Scientist: Which part of the target does this binder cover?

Colleague: A mostly helical patch with loops at its edges. At its centre is a shallow greasy area of alanine, leucine and phenylalanine. Acidic side chains sit around it, with arginines on one flank. The target is the DUF7673 domain-containing protein from Rhodanobacter, and the binder is a nanobody.

Scientist: These are the sequences, each numbered straight along its chain rather than by an antibody scheme.
Target: MAIPDLSVIISAPAEHDPTQPTPEELAAMHHLAEVALGNSGQASRCANFLLAWADADSFGAYDPTDIWACDPTVIRDTVTVFGLIARVSECPELLDPTIRDELAAIATKWRR
Starting binder: EVQLVESGGGLVQAGGSLRLSCAASGSISSAITVGWYRQAPGKQRVVVASIIRRGYKKYSNSVKGRFTISRDNAKNTVYLQMNSLKPEDTAVYYCWLLDTDFRDYWGQGTQVTVSS

The two are predicted to dock like this:
Amino acid sequence: MAIPDLSVIISAPAEHDPTQPTPEELAAMHHLAEVALGNSGQASRCANFLLAWADADSFGAYDPTDIWACDPTVIRDTVTVFGLIARVSECPELLDPTIRDELAAIATKWRR
Amino acid sequence: EVQLVESGGGLVQAGGSLRLSCAASGSISSAITVGWYRQAPGKQRVVVASIIRRGYKKYSNSVKGRFTISRDNAKNTVYLQMNSLKPEDTAVYYCWLLDTDFRDYWGQGTQVTVSS
Repeated sequence: MAIPDLSVIISAPAEHDPTQPTPEELAAMHHLAEVALGNSGQASRCANFLLAWADADSFGAYDPTDIWACDPTVIRDTVTVFGLIARVSECPELLDPTIRDELAAIATKWRR
Repeated sequence: EVQLVESGGGLVQAGGSLRLSCAASGSISSAITVGWYRQAPGKQRVVVASIIRRGYKKYSNSVKGRFTISRDNAKNTVYLQMNSLKPEDTAVYYCWLLDTDFRDYWGQGTQVTVSS
């Protein structure tokens, strides 16, 4: 069975390698990680999103209604990163090895 | 702590095959990701193949269709079957494992040399 090319459906600019994050997508990933490490009321919701992307079997699934309790910038970045997830089908630590330390800290803080 | 030991590297002619093995001292079934990286001379270490959650396998475009990653959890071993080898596949190949604390572990590397 052929799988459609999701890079065509969830497009990045034509000159960009569709298997790689854009600068905007990278910034969104790291902003969510920064929020997850902070003390705001939305920190756990950003953590749930990132950890579920990394490994929902270990860290639990993400409840999409968590976005209702987030600031507009976090909402925008969550949507941006979900588009990235759909386009590349890759775990965050493989897309950008520099996020691994942040994910480790997030996991330590929020692991149930 | 997990220790990883690669084997199966060597010299092979273009078009040939090699099978790399990576023996782990700890359980690989609890790892978030296991995989293979390679580093050609003068270049950065890059991902070749990985097994992520639910057994989903990913390959770089340069090896897709030629390389197959697999694992045997009972033997705590990860494999890379490399077919149709090309001179540009020449590199040191590293086994890699990421645990649930996002701690990565690397093997010492095994040299693969593909002559024309």

Colleague: One caution: the structures are predicted, and every verdict on binding comes from scoring those models, not from an experiment.

Scientist: The first candidate carries Ile32Leu in CDR1 and Arg53Lys in CDR2. Ile32 lies against target Asp55 and Phe59, and the Arg53 side chain hydrogen-bonds to the backbone of target Trp53. Is the pair likely to hurt the interaction?

Colleague: No, it should actually help, so this candidate becomes the parent. Leu32 keeps both neighbours, and Lys53 now hydrogen-bonds to target Ser58. Binder Arg54 loses its salt bridge with target Asp57. Perhaps Lys53 suits the site because it stays positive beside an acidic surface, but the two replacements aren't separated.

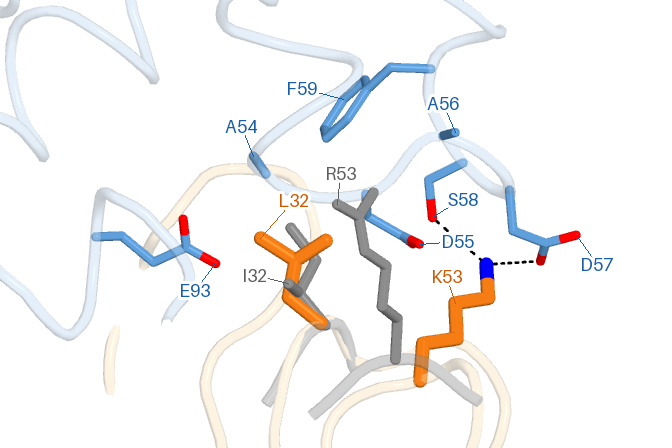
Close-up of Ile32Leu and Arg53Lys, with the old side chains gray, the new ones orange and target residues including Asp55, Ser58 and Phe59 blue. Only one of the repeated predictions is pictured each time, with dashes for its possible hydrogen bonds; the text follows the consensus of the predictions, so the two can differ.

Scientist: Judge the Leu32Phe and Asp104Ser variant. Leu32 touches target Asp55 and Phe59, and Asp104, in CDR3, forms a salt bridge with target Arg100. Does binding drop?

Colleague: Yes, predicted binding drops a long way, and the parent stays. The model gives no trustworthy pose, so the new contacts can't be read. Phe32 may be too bulky for its spot, and Ser104 has no charge to offer Arg100.

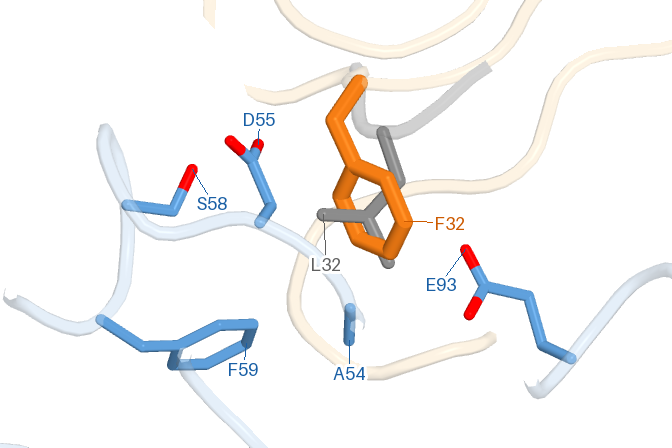
Close-up of Leu32Phe, with target residues including Asp55 and Phe59.

Scientist: Next, Leu98Phe and Phe102Val, both in CDR3. Leu98 rests on target Glu93. Phe102 reaches target Leu51, Ala54, Phe59, Glu93, Leu103 and Ala104. Does the pair improve complementarity at the interface?

Colleague: No, binding is predicted to worsen greatly, so the parent is unchanged. The placement of this candidate is too uncertain to list contacts. A likely factor is that valine is much smaller than phenylalanine and would fill less of the greasy patch.

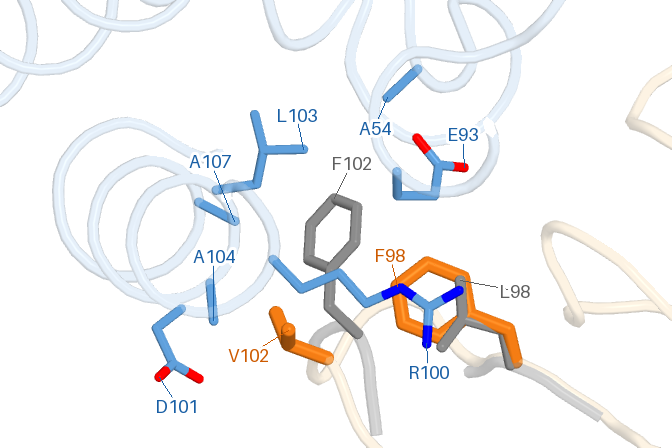
Phe102Val and Leu98Phe laid onto the earlier design's pose, with target residues including Glu93, Leu103 and Ala104.

Scientist: Does Lys53Tyr with Leu98Phe improve binding? Lys53 hydrogen-bonds to target Ser58, and Leu98 again sits on Glu93.

Colleague: No, the prediction is much worse binding, and the parent holds. Again there is no dependable pose to inspect. Tyrosine gives up lysine's positive charge near acidic residues, which may matter, but Leu98Phe could equally be responsible.

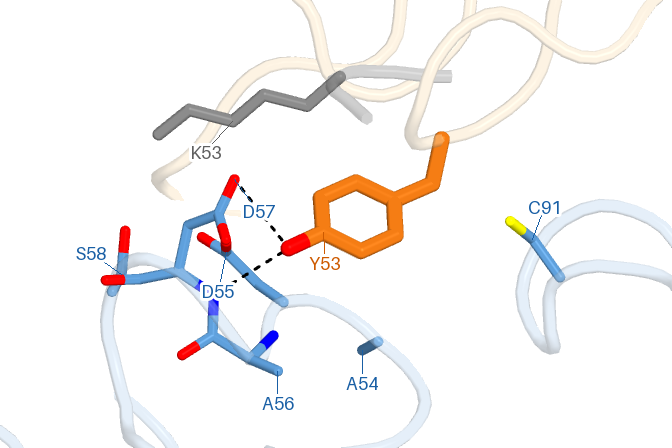
Close-up of Lys53Tyr, with target residues including Asp55, Asp57 and Ser58.

Scientist: What is the expected outcome of Ser50Arg with Thr100Asp? Ser50, in CDR2, only grazes target Leu94. Thr100, in CDR3, uses its backbone to hydrogen-bond to target Arg111.

Colleague: Probably diminished binding, by a clear but not drastic step, so the parent stays. Binder Arg50 gains a salt bridge with target Glu90 and lies along Leu94. Asp100 keeps the backbone bond to Arg111, and binder Arg54 regains its salt bridge with Asp57. Lys53 loses Ser58. On paper that is more gained than lost, so the contacts don't explain the result.

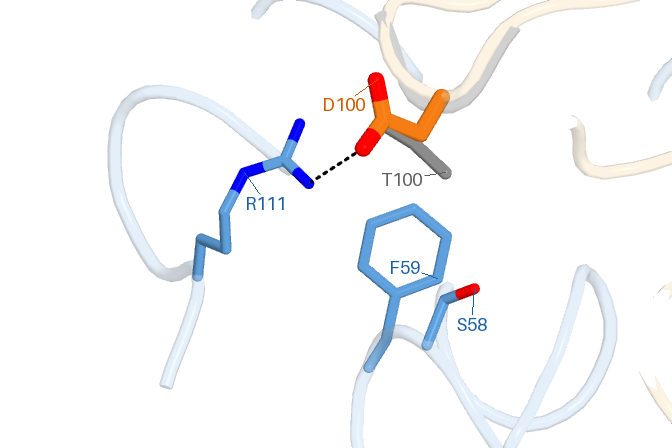
Close-up of Thr100Asp, with target residues Ser58, Phe59 and Arg111.

Scientist: Then Asp101Glu and Phe102Met, neighbours in CDR3. Asp101 forms a salt bridge with target Arg111, and Phe102 fills the greasy patch. Is this likely to hurt the interaction?

Colleague: Yes, it likely hurts it badly, and the parent remains. No contacts can be assigned with confidence. Methionine is greasy but lacks an aromatic ring, which may be part of the problem. Glutamate keeps the charge on a longer side chain, and its share is unknown.

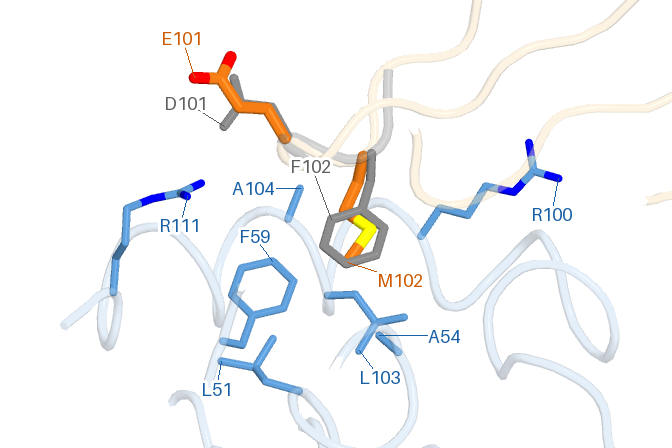
Close-up of Phe102Met and Asp101Glu, with target residues including Phe59, Leu103 and Arg111.

Scientist: Judge Leu98Phe with Phe102Leu. The parent has Leu98 on Glu93 and Phe102 across the patch from Leu51 to Ala104. Does binding drop?

Colleague: Yes, it is predicted to drop sharply, so the parent is kept. The modelled complex is too unsure to show what replaces those contacts. Leucine is greasy but smaller than phenylalanine and not aromatic, so it may leave the patch poorly filled.

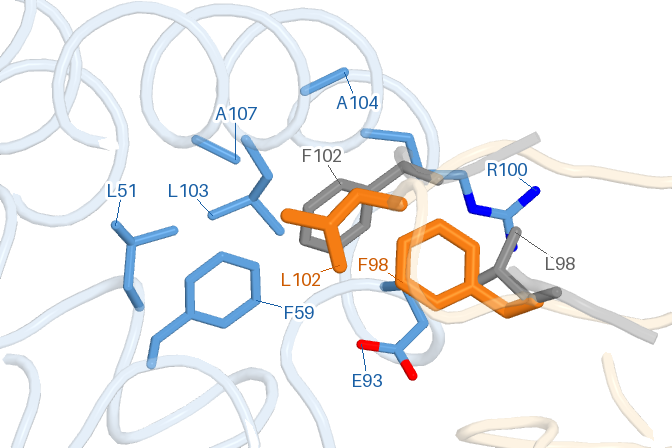
Close-up of Phe102Leu and Leu98Phe, with target residues including Phe59, Glu93 and Leu103.

Scientist: Does Leu32Ile with Thr100Val improve complementarity? The first returns position 32 to its starting residue, which touches Asp55 and Phe59. Thr100 holds Arg111 through its backbone.

Colleague: No, binding is predicted to worsen by a wide margin, and the parent stands. Yet Ile32 still meets Asp55 and Phe59, and Val100 still makes the backbone bond to Arg111. The listed contacts give no reason for the fall.

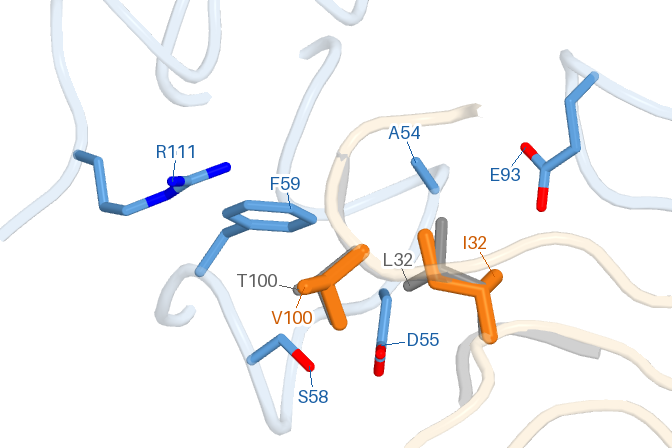
Close-up of Leu32Ile and Thr100Val, with target residues including Asp55, Phe59 and Arg111.

Scientist: Does Asp101Glu with Phe102Trp improve binding? The old pair supplies the Arg111 salt bridge and the contact with the greasy patch.

Colleague: No, it is predicted to make binding far worse, so the parent carries on. Trp102 keeps most of phenylalanine's neighbours, loses Leu51, and adds Ala107 and a hydrogen bond to Glu93. Lys53 also comes to rest on Asp57. Glu101, however, only brushes Ala104, and its salt bridge with Arg111 is gone. That lost charge pair is a plausible cause, though tryptophan's extra bulk could also contribute.

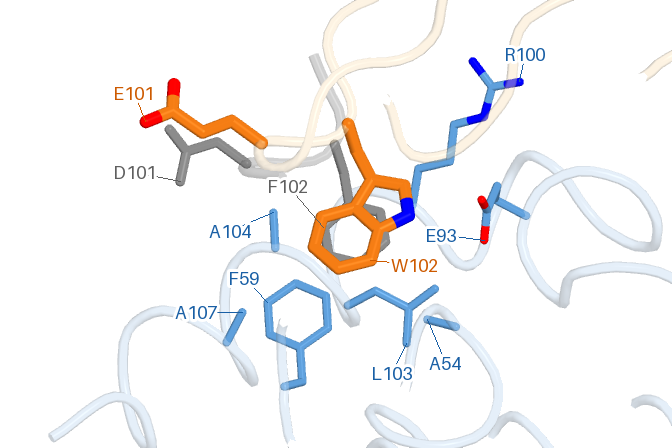
Close-up of Phe102Trp and Asp101Glu, with target residues including Phe59, Glu93 and Ala107.

Scientist: What is the expected outcome of Leu32Phe with Thr100Leu? Leu32 sits on Asp55 and Phe59, and Thr100 makes its backbone bond to Arg111.

Colleague: Probably much diminished binding, and the parent doesn't change. No reliable arrangement emerges for either new side chain. Phenylalanine's size at position 32 is again a reasonable suspect, but Thr100Leu can't be cleared.

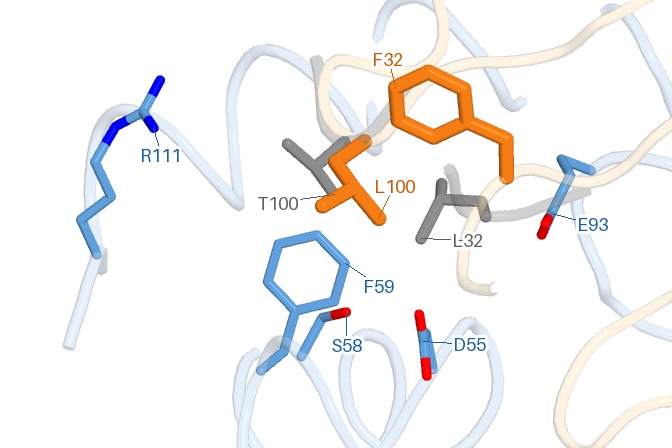
Close-up of Thr100Leu and Leu32Phe, with target residues including Asp55, Phe59 and Arg111.

Scientist: Now Thr33Tyr in CDR1 and Ser50Ala in CDR2. Thr33 lies against target Leu94, which Ser50 lightly touches. Is the pair likely to hurt the interaction?

Colleague: Yes, it likely does, to a moderate degree, so the parent stays. Tyr33 moves onto Cys91 and Glu93 and hydrogen-bonds to Glu93, while Ala50 has no lasting contact. Both replacements leave Leu94, which may cost some greasy contact, but the evidence for that is thin.

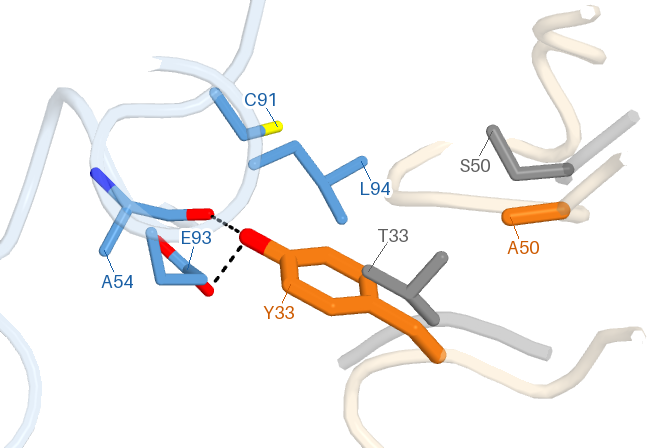
Close-up of Thr33Tyr and Ser50Ala, with target residues Ala54, Cys91, Glu93 and Leu94.

Scientist: Judge Ile52Tyr with Phe102Tyr. Ile52, in CDR2, touches target Cys91, and Phe102 covers the greasy patch. Does binding drop?

Colleague: Yes, the predicted drop is large, and the parent is retained. The pose can't be trusted enough to describe. Tyrosine at 102 keeps the ring but adds a polar hydroxyl, which may sit badly among greasy side chains. Ile52Tyr may also contribute.

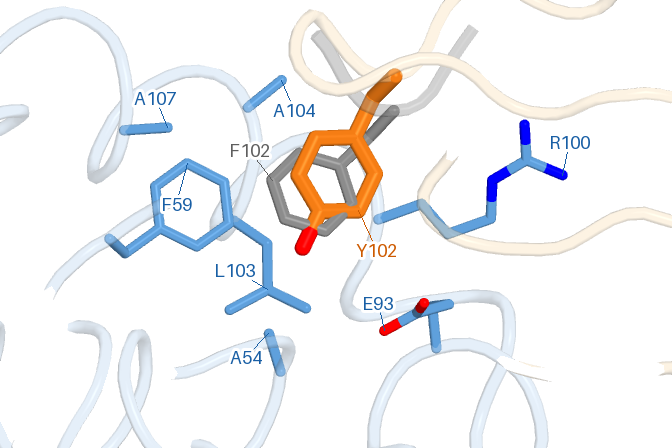
Close-up of Phe102Tyr, with target residues including Ala54, Phe59 and Leu103.

Scientist: Does Leu32Ser with Phe102Leu improve complementarity? Those two parent residues share target Phe59.

Colleague: No, binding is predicted to worsen severely, so the parent remains. The model doesn't settle on a believable interface. Both replacements shrink a greasy side chain, and serine is polar as well, so lost greasy contact is the likely theme.

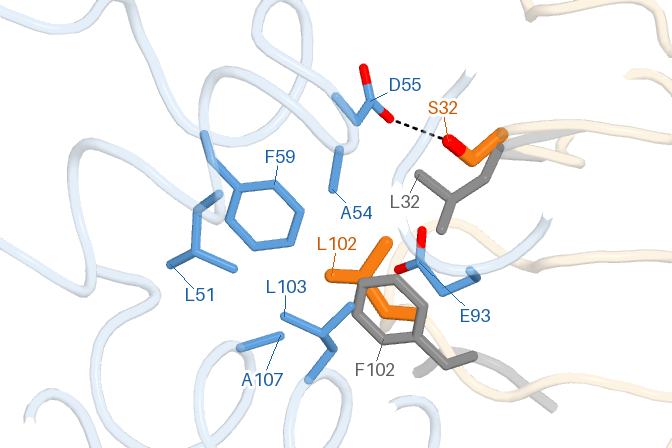
Close-up of Phe102Leu and Leu32Ser, with target residues including Asp55, Phe59 and Leu103.

Scientist: Does Leu98Val with Thr100Arg improve binding? Leu98 rests on Glu93, and Thr100 has its backbone bond to Arg111.

Colleague: No, it is predicted to make binding worse, though not drastically, and the parent holds. Val98 touches Glu93 only lightly. Binder Arg100 hydrogen-bonds to Ser58 and lies against it, but the bond to Arg111 is lost. Phe102 gains contact with target Arg100. One possible cost is placing a new positive charge near the target's own arginines.

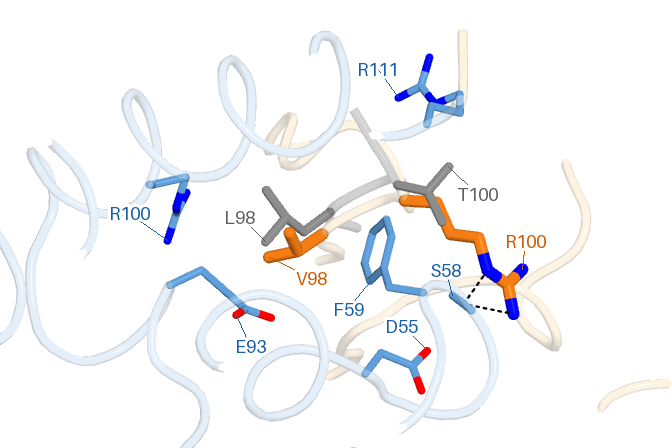
Close-up of Thr100Arg and Leu98Val, with target residues including Ser58, Glu93 and Arg111.

Scientist: What is the expected outcome of Leu32Val with Leu98Ile? Leu32 touches Asp55 and Phe59, and Leu98 touches Glu93.

Colleague: Probably diminished binding, by a moderate amount, so the parent stays. Val32 keeps Asp55 but loses Phe59, while Ile98 still meets Glu93. Thr33 gains a hydrogen bond to Glu93, and Lys53 gains contact with Asp57. Valine's shorter side chain probably explains the loss of Phe59, though not necessarily the whole result.

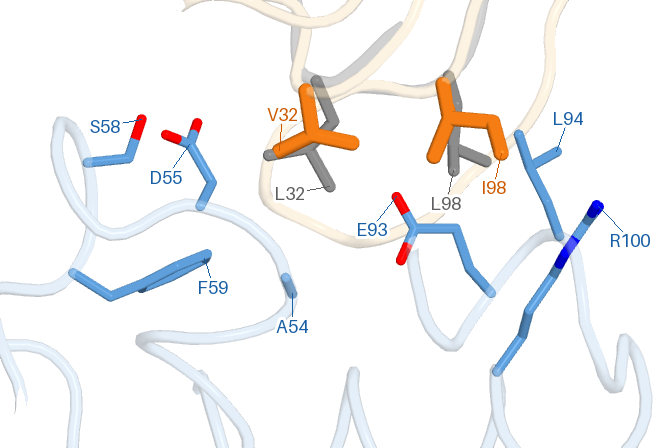
Close-up of Leu32Val and Leu98Ile, with target residues including Asp55, Phe59 and Glu93.

Scientist: Then Lys53His with Phe102His. Lys53 hydrogen-bonds to Ser58, and Phe102 occupies the greasy patch. Is this likely to hurt the interaction?

Colleague: Yes, it likely hurts it a great deal, and the parent survives. There is no firm pose to compare. Histidine has a ring, but a polar one, which is a poor match for a greasy patch. The change at 53 may add to the damage.

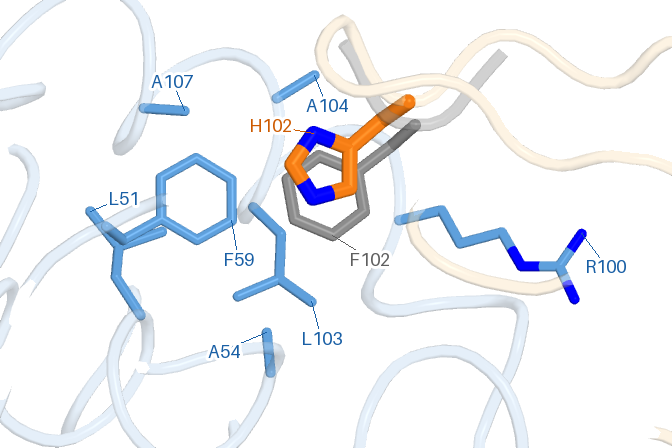
Phe102His laid onto the earlier design's pose, with target residues including Phe59, Leu103 and Ala104.

Scientist: Judge Thr33Arg with Lys58Ser. Thr33 lies on Leu94. Lys58, in CDR2, reaches the backbone of target Ser89 with its side chain and rests on Glu90. Does binding drop?

Colleague: No, it is predicted to climb, and by a large margin, so this candidate becomes the new parent. Arg33 forms a salt bridge with Glu93, hydrogen-bonds through its side chain to the backbone of Ala54, and touches Cys91. Ser58 hydrogen-bonds to Glu90. Ile52 loses Cys91, and Phe102 trades Glu93 for target Arg100. The opposite charges of Arg33 and Glu93 are a likely source of the gain, but Lys58Ser came along too.

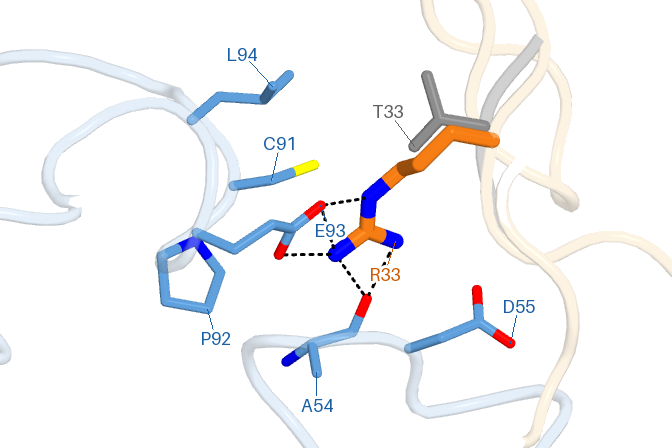
Close-up of Thr33Arg, with target residues including Ala54, Cys91 and Glu93.

Scientist: Does Tyr56Phe with Asp104Gln improve complementarity? Tyr56, in CDR2, has no lasting contact with the target, and Asp104 has its salt bridge with target Arg100.

Colleague: Yes, binding is predicted to improve, and this candidate takes over as the parent. Phe56 still makes no steady contact. Gln104 rests against Arg100 without a salt bridge. Losing a charge pair would not normally suggest a gain, so the contacts leave this one unexplained.

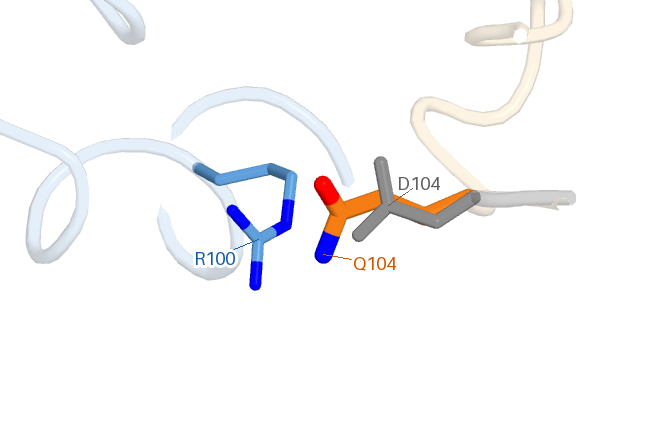
Close-up of Asp104Gln beside target Arg100.

Scientist: Where does that leave the design?

Colleague: This last parent is the best of the series, and it is predicted to bind far better than the starting binder. It carries Ile32Leu, Thr33Arg, Arg53Lys, Tyr56Phe, Lys58Ser and Asp104Gln.
Final binder: EVQLVESGGGLVQAGGSLRLSCAASGSISSALRVGWYRQAPGKQRVVVASIIKRGFKSYSNSVKGRFTISRDNAKNTVYLQMNSLKPEDTAVYYCWLLDTDFRQYWGQGTQVTVSS

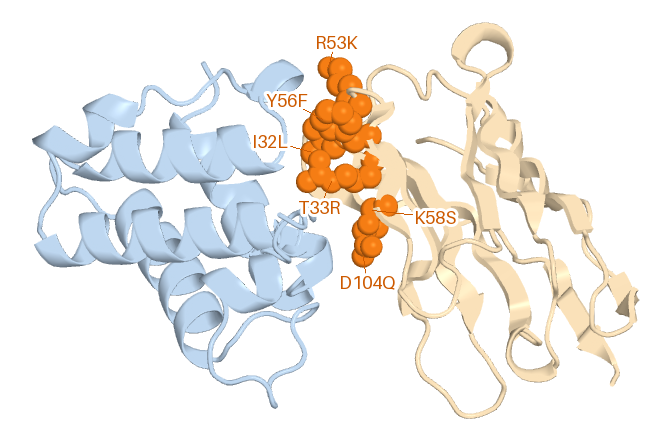
The whole final complex, target pale blue and binder pale orange, with the side chains that differ from the start shown as orange spheres.

Scientist: What does this target want from a binder?

Colleague: Above all, the predictions favor phenylalanine at 102, against the greasy patch around Ala54, Phe59, Leu103 and Ala104. Valine, leucine, methionine, tyrosine, tryptophan and histidine all came out far worse there, although each had a partner replacement.

Position 32 favors leucine, a mid-sized greasy side chain beside Asp55 and Phe59. Phenylalanine, serine, valine and a return to isoleucine all sat in losing pairs. Leucine also looks best at 98, next to Glu93. Phenylalanine appeared there in three heavy losses, while valine and isoleucine appeared in milder ones.

The acidic rim favors positive charge in the right places: arginine at 33 for Glu93, and lysine at 53 near Asp55, Asp57 and Ser58. Tyrosine at 33, and tyrosine or histidine at 53, belonged to losing pairs. More charge isn't automatically better, since arginine at 50 met Glu90 in a candidate that still lost. At 58, a small polar serine works alongside Arg33.

On the arginine flank, keep Asp101 for Arg111. Glutamate failed twice there, though always with a change at 102. Keep Thr100 too: its bond to Arg111 comes from the backbone, yet all four replacements sat in losing pairs. At 104, glutamine beside target Arg100 is favored over aspartate, but only as tested with Phe56, and serine appeared in a heavy loss. Trp96, resting on Leu94, was never varied, so its importance is untested.

What to avoid, then, is shrinking or adding polarity to Phe102, putting a bulky ring at 32 or 98, and giving up the charge pairs at 33 and 101. Because every candidate changed two residues at once, these are leanings from predictions, and single replacements would be needed to separate them.